The starting design is a 76-residue helical minibinder, modelled against a putative NTP pyrophosphohydrolase from Rhodobacterales. It rests its first, second and fourth helices on a largely hydrophobic surface made of a target helix, neighbouring strands and a loop. All structures and binding effects described here are computed, not measured.

Target sequence: MLKRYGTPPKRGITYTRRPGAYVILPIEDGILLTYQDGDEREFQLPGGGVDAGEHPIPALHREVIEETGWIISAPRRLGAYKRFVFMPEYDLWAEKICTIYVARPCYRLCDPLEKDHSDHILSIPLAFEVMPNEADREYIRAYFDL

Starting binder sequence: MTPREEVMKRMRKFFKRIGASPEFIEKVSNNLEEILEHFSEDELVALLRSPDDDLFEALAEFAKENGIAEIIKKKS

The predicted pose of the binder on its target:
């Protein structure tokens, strides 16, 4: 049973399962993150939704390039958690399944390709201060043994 | 076909398979081709020994190990 973060599911609502893959990218003594400066102005683990029929690992490689411009290697699964959210852009009640990986940042291939994204290497204390996602912070804490 | 051209062909196939847009593939391909210019023919041949499923990660590791890796510190 996956750990739930955030609001419990509402009674009488059918939630659509939406798998996603996200990655912790240790580099130097810090972590490589993406900053979304669109509707959600926040620092996030790079990653995103995994389409039907798509394997998570190829999707993760694509999303990391899109959101940070980096190529990575050796992704390894750490675990997963779930969140129940309403996604107004799709008019959809979603059960988000967030699978968390760790991988090696290898080379900054290009600028981020996704609109309103920028890549940042932050110290771990600063990442904890600025990242709003509790589940992601707990995975980072566990990986870095803090 | 040269080893460099074969690597690029397999990389484009990989990105197309995972649903990357033509614009994505064009931009990424240009940058990957620039990276591959730093590889010797022997290194490119070694890279091509990887199965298709592993080629992209093998490229990433070769780039890191051969000093092509670029580390960008946090932005001010």
């Amino acid at each position: 049973m996956l750990k739930r973060y955030g609001t419990p599911p509402k009674r009488g609502i059918t939630y659509t399962r939406r798998p996603g893959a996200y990655v912790i990218l240790p580099i130097e003594d810090g972590i490589l993150l993406t900053y979304q400066d669109g509707d959600e102005r926040e620092f996030q683990l790079p990653g995103g939704g995994v389409d039907a029929g798509e394997h998570p690992i190829p999707a993760l490689h694509r999303e990391v390039i899109e959101e940070t411009g980096w190529i990575i290697s050796a992704p390894r699964r750490l675990g997963a958690y779930k969140r129940f959210v309403f996604m107004p852009e799709y008019d959809l009640w979603a059960e988000k399944i967030c699978t968390i990986y760790v991988a090696r940042p290898c080379y900054r291939l290009c600028d981020p390709l996704e609109k309103d994204h920028s890549d940042h290497i932050l110290s771990i204390p600063l990442a904890f201060e600025v990242m709003p996602n509790e589940a992601d912070r707990e995975y980072i804490r566990a990986y870095f043994d803090l | 076909m040269t080893p460099r051209e074969e690597v690029m062909k397999r990389m484009r196939k990989f990105f197309k398979r995972i649903g990357a847009s033509p614009e994505f593939i064009e931009k990424v391909s240009n940058n990957l081709e620039e990276i591959l210019e730093h590889f010797s023919e022997d290194e490119l041949v070694a890279l091509l020994r990887s199965p298709d499923d592993d080629l992209f990660e093998a490229l990433a590791e070769f780039a890191k190990e051969n000093g092509i890796a670029e580390i960008i510190k946090k932005k001010s």

From the binder's first helix, Phe14, Phe15 and Ile18 cover the target's Pro58, His61, Arg62 and Ile65. In the second, Phe24 lies across the target's Arg62, Ile65, Glu66 and Leu113, while Lys27, Val28, Asn31, Leu32 and Ile35 line the stretch from target Tyr107 to Leu113. In the fourth, Phe56 meets target Ile71, Ala60 meets target Cys106, and Glu61 forms a salt bridge with target Arg104. Each candidate changes the baseline, meaning the best binder so far.

The first candidate changes isoleucine 18 to valine and isoleucine 71 to histidine, and is predicted to bind more tightly than the baseline. Val18 keeps its contacts with target Pro58 and Arg62, including a backbone hydrogen bond to the latter, and adds target His61. Binder position 71 previously had no steady partner; as histidine it lies against target Arg108 and makes a backbone hydrogen bond there. Either change could explain the gain, and both are carried forward.

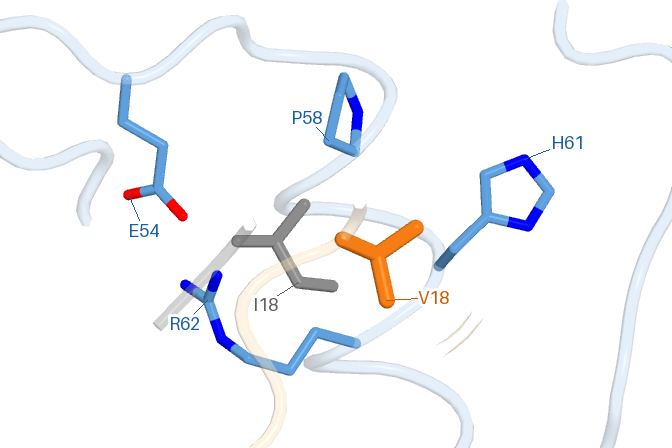
Isoleucine 18 to valine, with the old side chain in gray, the new one in orange, and target Glu54, Pro58, His61 and Arg62 in blue. Here and below, any dashes link polar atoms that lie close in one sampled model; some don't hold up in repeat predictions, and the text doesn't count them.

If you change alanine 60 to tryptophan, isoleucine 72 to glutamate and lysine 73 to histidine, predicted binding drops sharply. No reliable bound arrangement emerges. Ala60 sat against target Cys106 and Tyr107, whereas binder residues 72 and 73 only grazed the target. A bulky indole may not fit where a methyl group did, although the three changes cannot be separated. The baseline stays.

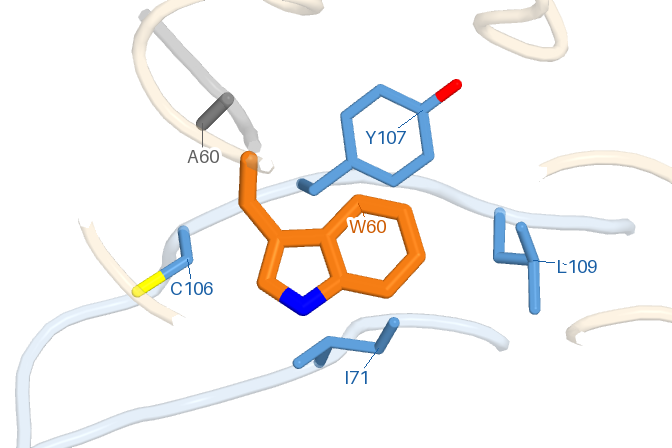
Alanine 60 to tryptophan, beside target Ile71, Cys106, Tyr107 and Leu109.

With phenylalanine 24 to lysine alone, computed affinity falls far below the baseline. The ring lay against target Glu66 and Leu113, and without it the binder cannot be placed with confidence. Lysine might seem a good partner for glutamate, but in this background it apparently cannot make up for the broad nonpolar face it replaces. It is not kept.

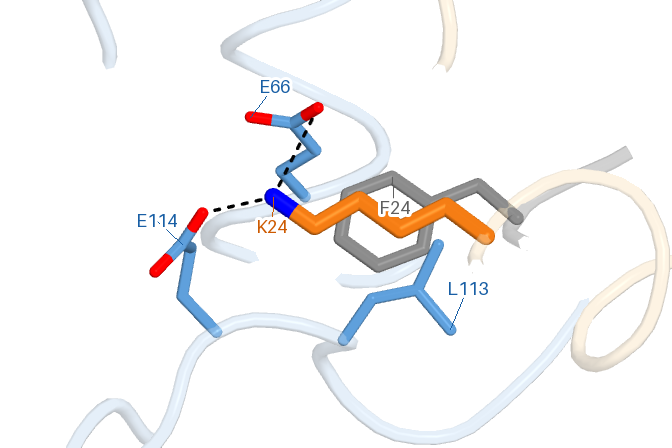
Phenylalanine 24 to lysine, near target Glu66, Leu113 and Glu114.

The candidate with valine 28 to isoleucine and glutamate 70 to lysine is expected to bind much less avidly than the baseline. Residue 28 still touches target Leu109. Residue 70 moves from target Tyr107 to Arg108, and the binder's Leu59 and Ala60 also lose Tyr107, though some contacts form elsewhere. Placing a positive charge beside arginine and loosening the hold on the tyrosine are plausible costs. Neither substitution is adopted here.

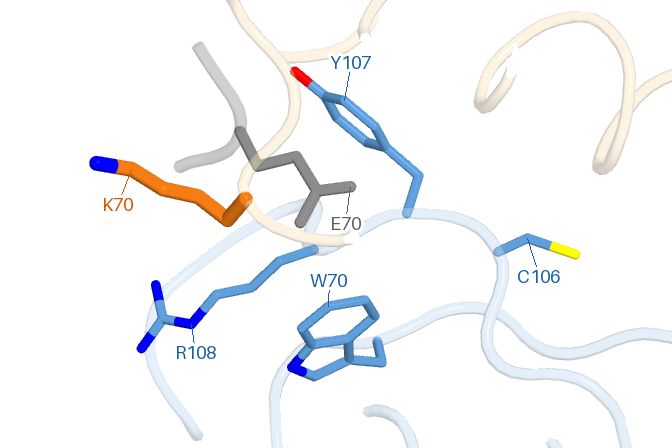
Glutamate 70 to lysine, with target Trp70, Cys106, Tyr107 and Arg108.

Changing isoleucine 68 to leucine gives a candidate whose modelled binding far outperforms the baseline. Both side chains only brush target Tyr107, and the new contact appears elsewhere, between binder Asn31 and target Cys110. These contacts do not explain so large a gain. Leucine branches farther from the backbone and may let the binder's loop settle differently. This becomes the baseline.

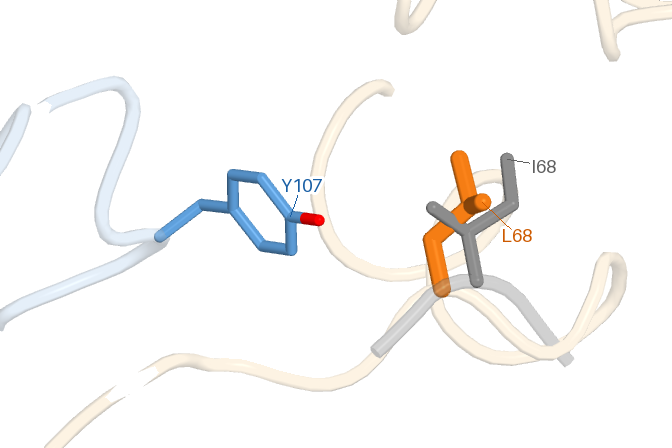
Isoleucine 68 to leucine, next to target Tyr107.

Were the binder to take on serine 76 to asparagine, the predicted result would be essentially no change in binding. The terminal serine skims target Leu126, and the asparagine finds no lasting partner. Exchanging small polar residues at a chain end probably matters little, and serine stays.

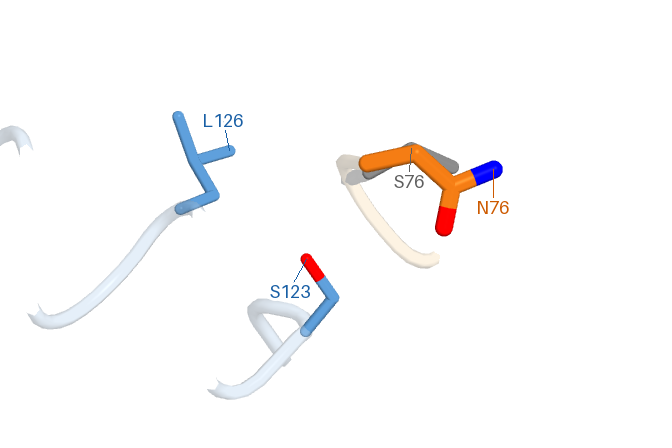
Serine 76 to asparagine, with target Ser123 and Leu126.

With phenylalanine 15 to tyrosine, phenylalanine 56 to aspartate and leucine 68 to phenylalanine, the binder is predicted to hold the target far more loosely. Its placement becomes uncertain. Phe15 had touched target Ile65, Phe56 had covered target Ile71 and Cys106, and Leu68 lay at the edge of target Tyr107. Burying a hydroxyl or, especially, a carboxylate against nonpolar groups usually costs lost hydration, but no single change is isolated. The baseline stands.

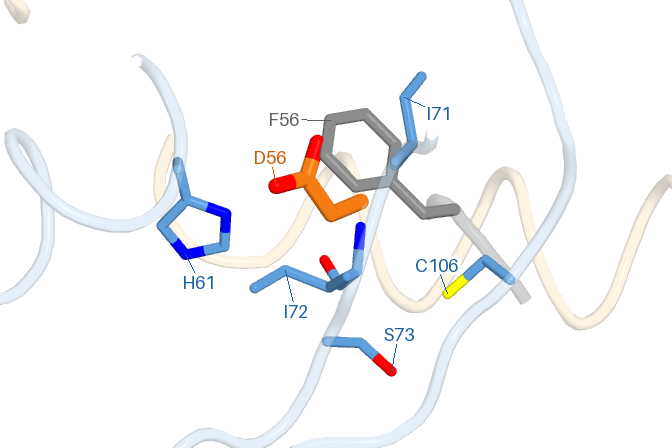
Phenylalanine 56 to aspartate, among target His61, Ile71, Ile72, Ser73 and Cys106.

If you change lysine 27 to isoleucine, valine 28 to isoleucine and alanine 69 to threonine, predicted binding goes up. Ile27 keeps the contact with target Leu113, now with an uncharged side chain. Ile28 rests on target Ile65 and Leu113, which valine was only grazing, while Thr69 has no steady partner. Binder Phe15 gains target Ile71 and Leu109, although Phe24 loses target Ile65 and Asn31 loses its hydrogen bond to the target's Leu109 backbone.

Fuller hydrophobic coverage is a reasonable explanation, and all three substitutions enter the baseline. Ile28 also appeared in the weaker candidate with Lys70, which suggests that the lysine or the surrounding sequence caused that loss.

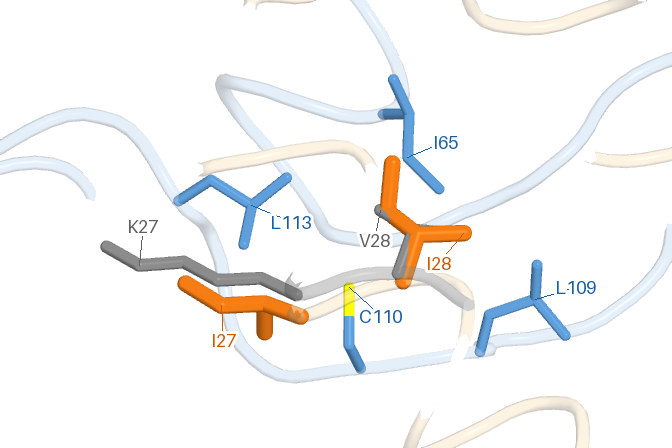
Valine 28 to isoleucine and lysine 27 to isoleucine, with target Ile65, Leu109, Cys110 and Leu113.

For methionine 11 to histidine with glutamate 57 to phenylalanine, computed affinity is greatly decreased. Glu57 had a hydrogen bond to target Ser73 and a salt bridge to target Arg104; the phenyl ring touches Arg104 and Cys106 but can make neither bond. His11 gains a hydrogen bond to target Tyr107, where methionine had no steady contact. The binder also shifts, drawing Phe15 off target Ile65 and Ala63 off target Tyr107. The pair is dropped.

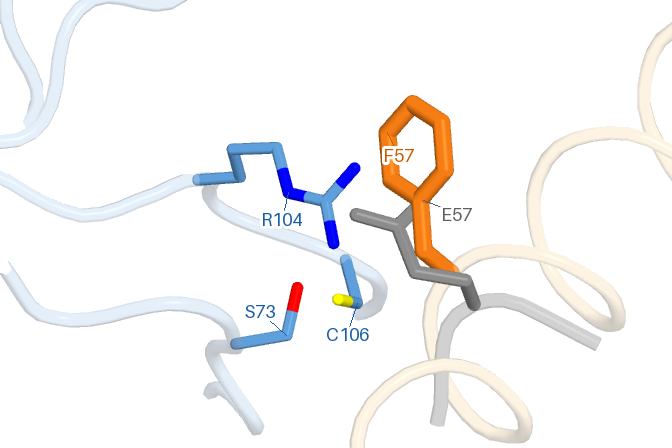
Glutamate 57 to phenylalanine, facing target Ser73, Arg104 and Cys106.

Combining phenylalanine 24 to lysine, isoleucine 35 to valine and glutamate 57 to phenylalanine is likely to make binding much weaker than the baseline's. Lys24 keeps the ring's contacts and forms salt bridges with target Glu66 and Glu114. However, the shorter Val35 hardly reaches target Tyr107, and Phe57 again gives up the polar bonds to target Ser73 and Arg104. The new charge pairs seem unable to offset these losses, and nothing is carried forward.

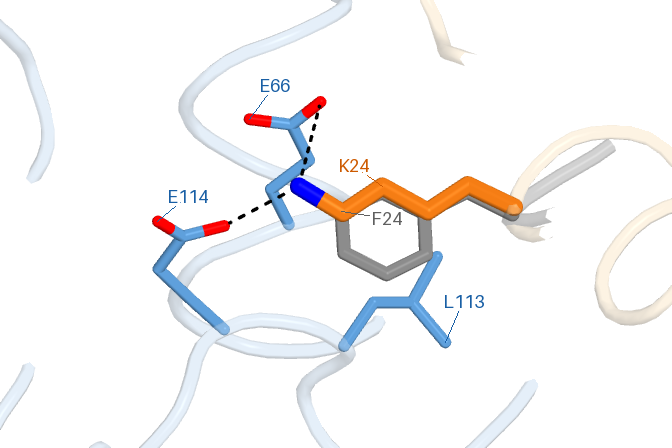
Phenylalanine 24 to lysine, alongside target Glu66, Leu113 and Glu114.

With only glutamate 57 to phenylalanine, predicted binding badly underperforms the baseline. No dependable complex is obtained. This isolates the substitution shared by the previous two candidates and shows that it can cause a large loss by itself. Target Ser73 and Arg104 appear to need a partner that accepts hydrogen bonds and balances charge, so glutamate stays.

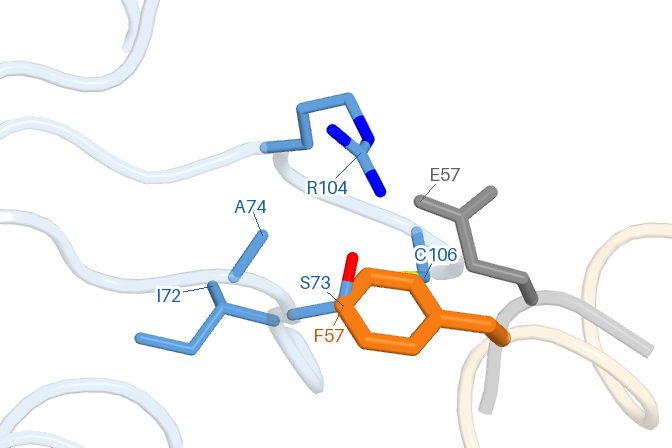
Glutamate 57 to phenylalanine, overlaid on the baseline's pose, with target Ile72, Ser73, Ala74, Arg104 and Cys106.

Were the present baseline to take on serine 76 to asparagine, modelled binding would stay about the same. Asn76 brushes target Ser123 and Leu126, where serine had no steady contact. Binder Lys74 gains target Ile121 and Leu122, and binder Lys75 hydrogen-bonds to target His120. Extra contacts from a presumably mobile tail seem to be worth little, and the baseline is unchanged.

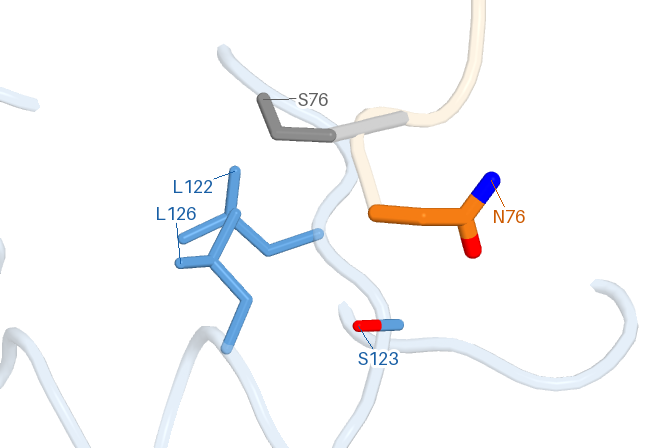
Serine 76 to asparagine, near target Leu122, Ser123 and Leu126.

With phenylalanine 14 to leucine, phenylalanine 56 to leucine and alanine 63 to lysine, the binder is predicted to attach much more loosely. It finds no well-defined position. The changes remove one ring from target His61 and another from target Ile71 and Cys106, and put a long, charged chain where alanine met target Tyr107. Leucine preserves hydrophobicity but not a flat shape; lost fit, crowding or both could be responsible. The candidate is set aside.

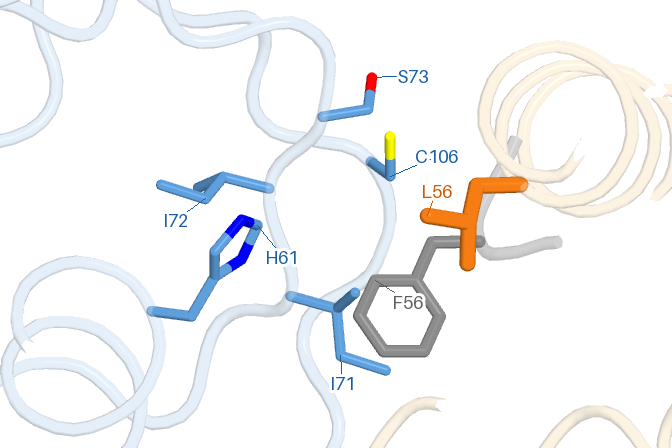
Phenylalanine 56 to leucine, with target His61, Ile71, Ile72, Ser73 and Cys106.

If you change phenylalanine 14 to histidine, alanine 60 to isoleucine and alanine 63 to valine, expected binding goes down steeply. The bound arrangement is unresolved. The alanines sat against target Cys106 and Tyr107, where branched side chains may crowd the interface, and they also suit a helix better than their replacements. The more polar ring facing target His61 could contribute too. None is retained.

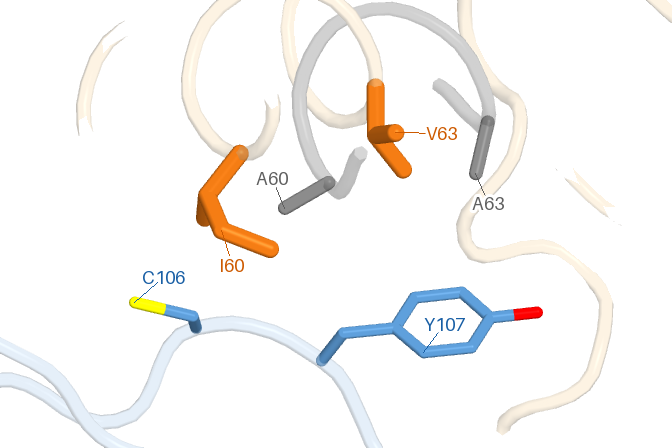
Alanine 60 to isoleucine and alanine 63 to valine, opposite target Cys106 and Tyr107.

For lysine 13 to asparagine with phenylalanine 24 to lysine, computed affinity roughly matches the baseline. Neither residue at position 13 steadily touches the target. Lys24 lies against target Glu66 and Leu113 and forms salt bridges with Glu66 and Glu114. Its earlier, solitary trial was very costly, so tolerance seems to depend on context: perhaps Ile27 and Ile28 now cover enough of Leu113, though Asn13 may also matter. With no gain, the baseline remains.

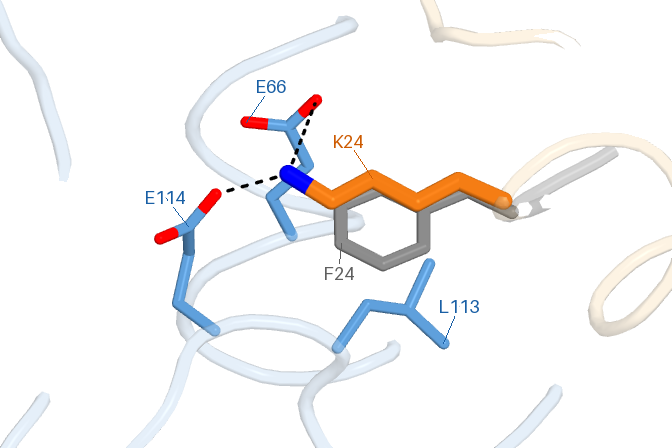
Phenylalanine 24 to lysine, shown with target Glu66, Leu113 and Glu114.

The candidate carrying phenylalanine 15 to isoleucine, leucine 32 to arginine and lysine 73 to arginine is expected to bind far less avidly than the baseline. It cannot be positioned reliably. Phe15 spanned target Ile65, Ile71 and Leu109, a reach that isoleucine may lack. Leu32 grazed target Leu109, a poor neighbour for a charge, while Lys73 only skimmed target Arg108 and Asp119. The blame cannot be divided, and all three are discarded.

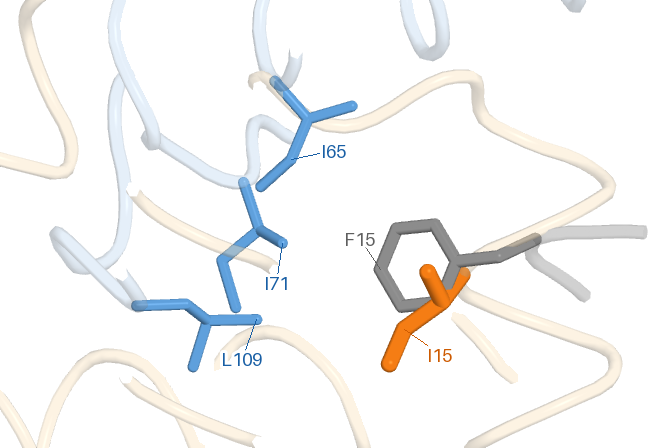
Phenylalanine 15 to isoleucine, overlaid on the baseline's pose, with target Ile65, Ile71 and Leu109.

The best design overall is therefore the standing baseline, with Val18, Ile27, Ile28, Leu68, Thr69 and His71. It is predicted to bind far better than the start, through a confidently modelled interface.

Final binder sequence: MTPREEVMKRMRKFFKRVGASPEFIEIISNNLEEILEHFSEDELVALLRSPDDDLFEALAEFAKENGLTEHIKKKS

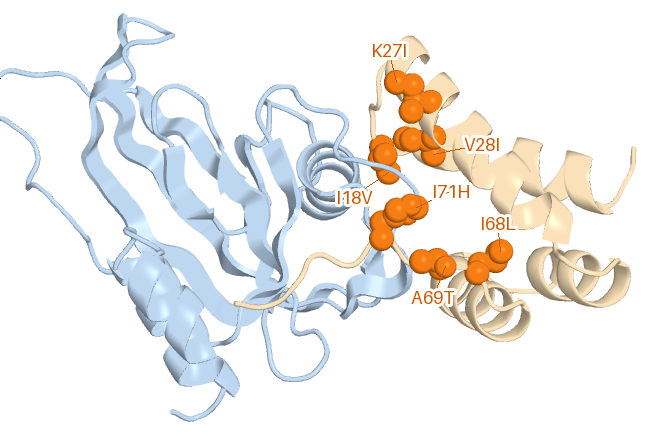
The final complex, with the target in pale blue, the binder in pale orange, and side chains that differ from the start as orange spheres.

For this target, the predictions favor a hydrophobic centre with well-matched polar support. Binder positions 14, 15 and 56 carry phenylalanines over target His61, Ile65, Ile71, Cys106 and Leu109. Aliphatic residues complete the surface: Val18 by target Pro58 and Arg62, Ile27 and Ile28 by target Leu113, and Ile35 by target Tyr107. Positions 60 and 63 seem best kept small against target Cys106 and Tyr107. Most of these preferences are inferred from grouped substitutions.

The firmest evidence from single changes favors glutamate at 57, paired with target Ser73 and Arg104, and leucine over isoleucine at 68. Phenylalanine is the safer choice at 24, since lysine was at best neutral despite its salt bridges. The predictions argue against removing the central rings, enlarging the close-fitting alanines, placing a positive charge at binder position 70 or trading the charge pair at 57 for bulk, and they offer little reward for extra contacts at the binder's tail.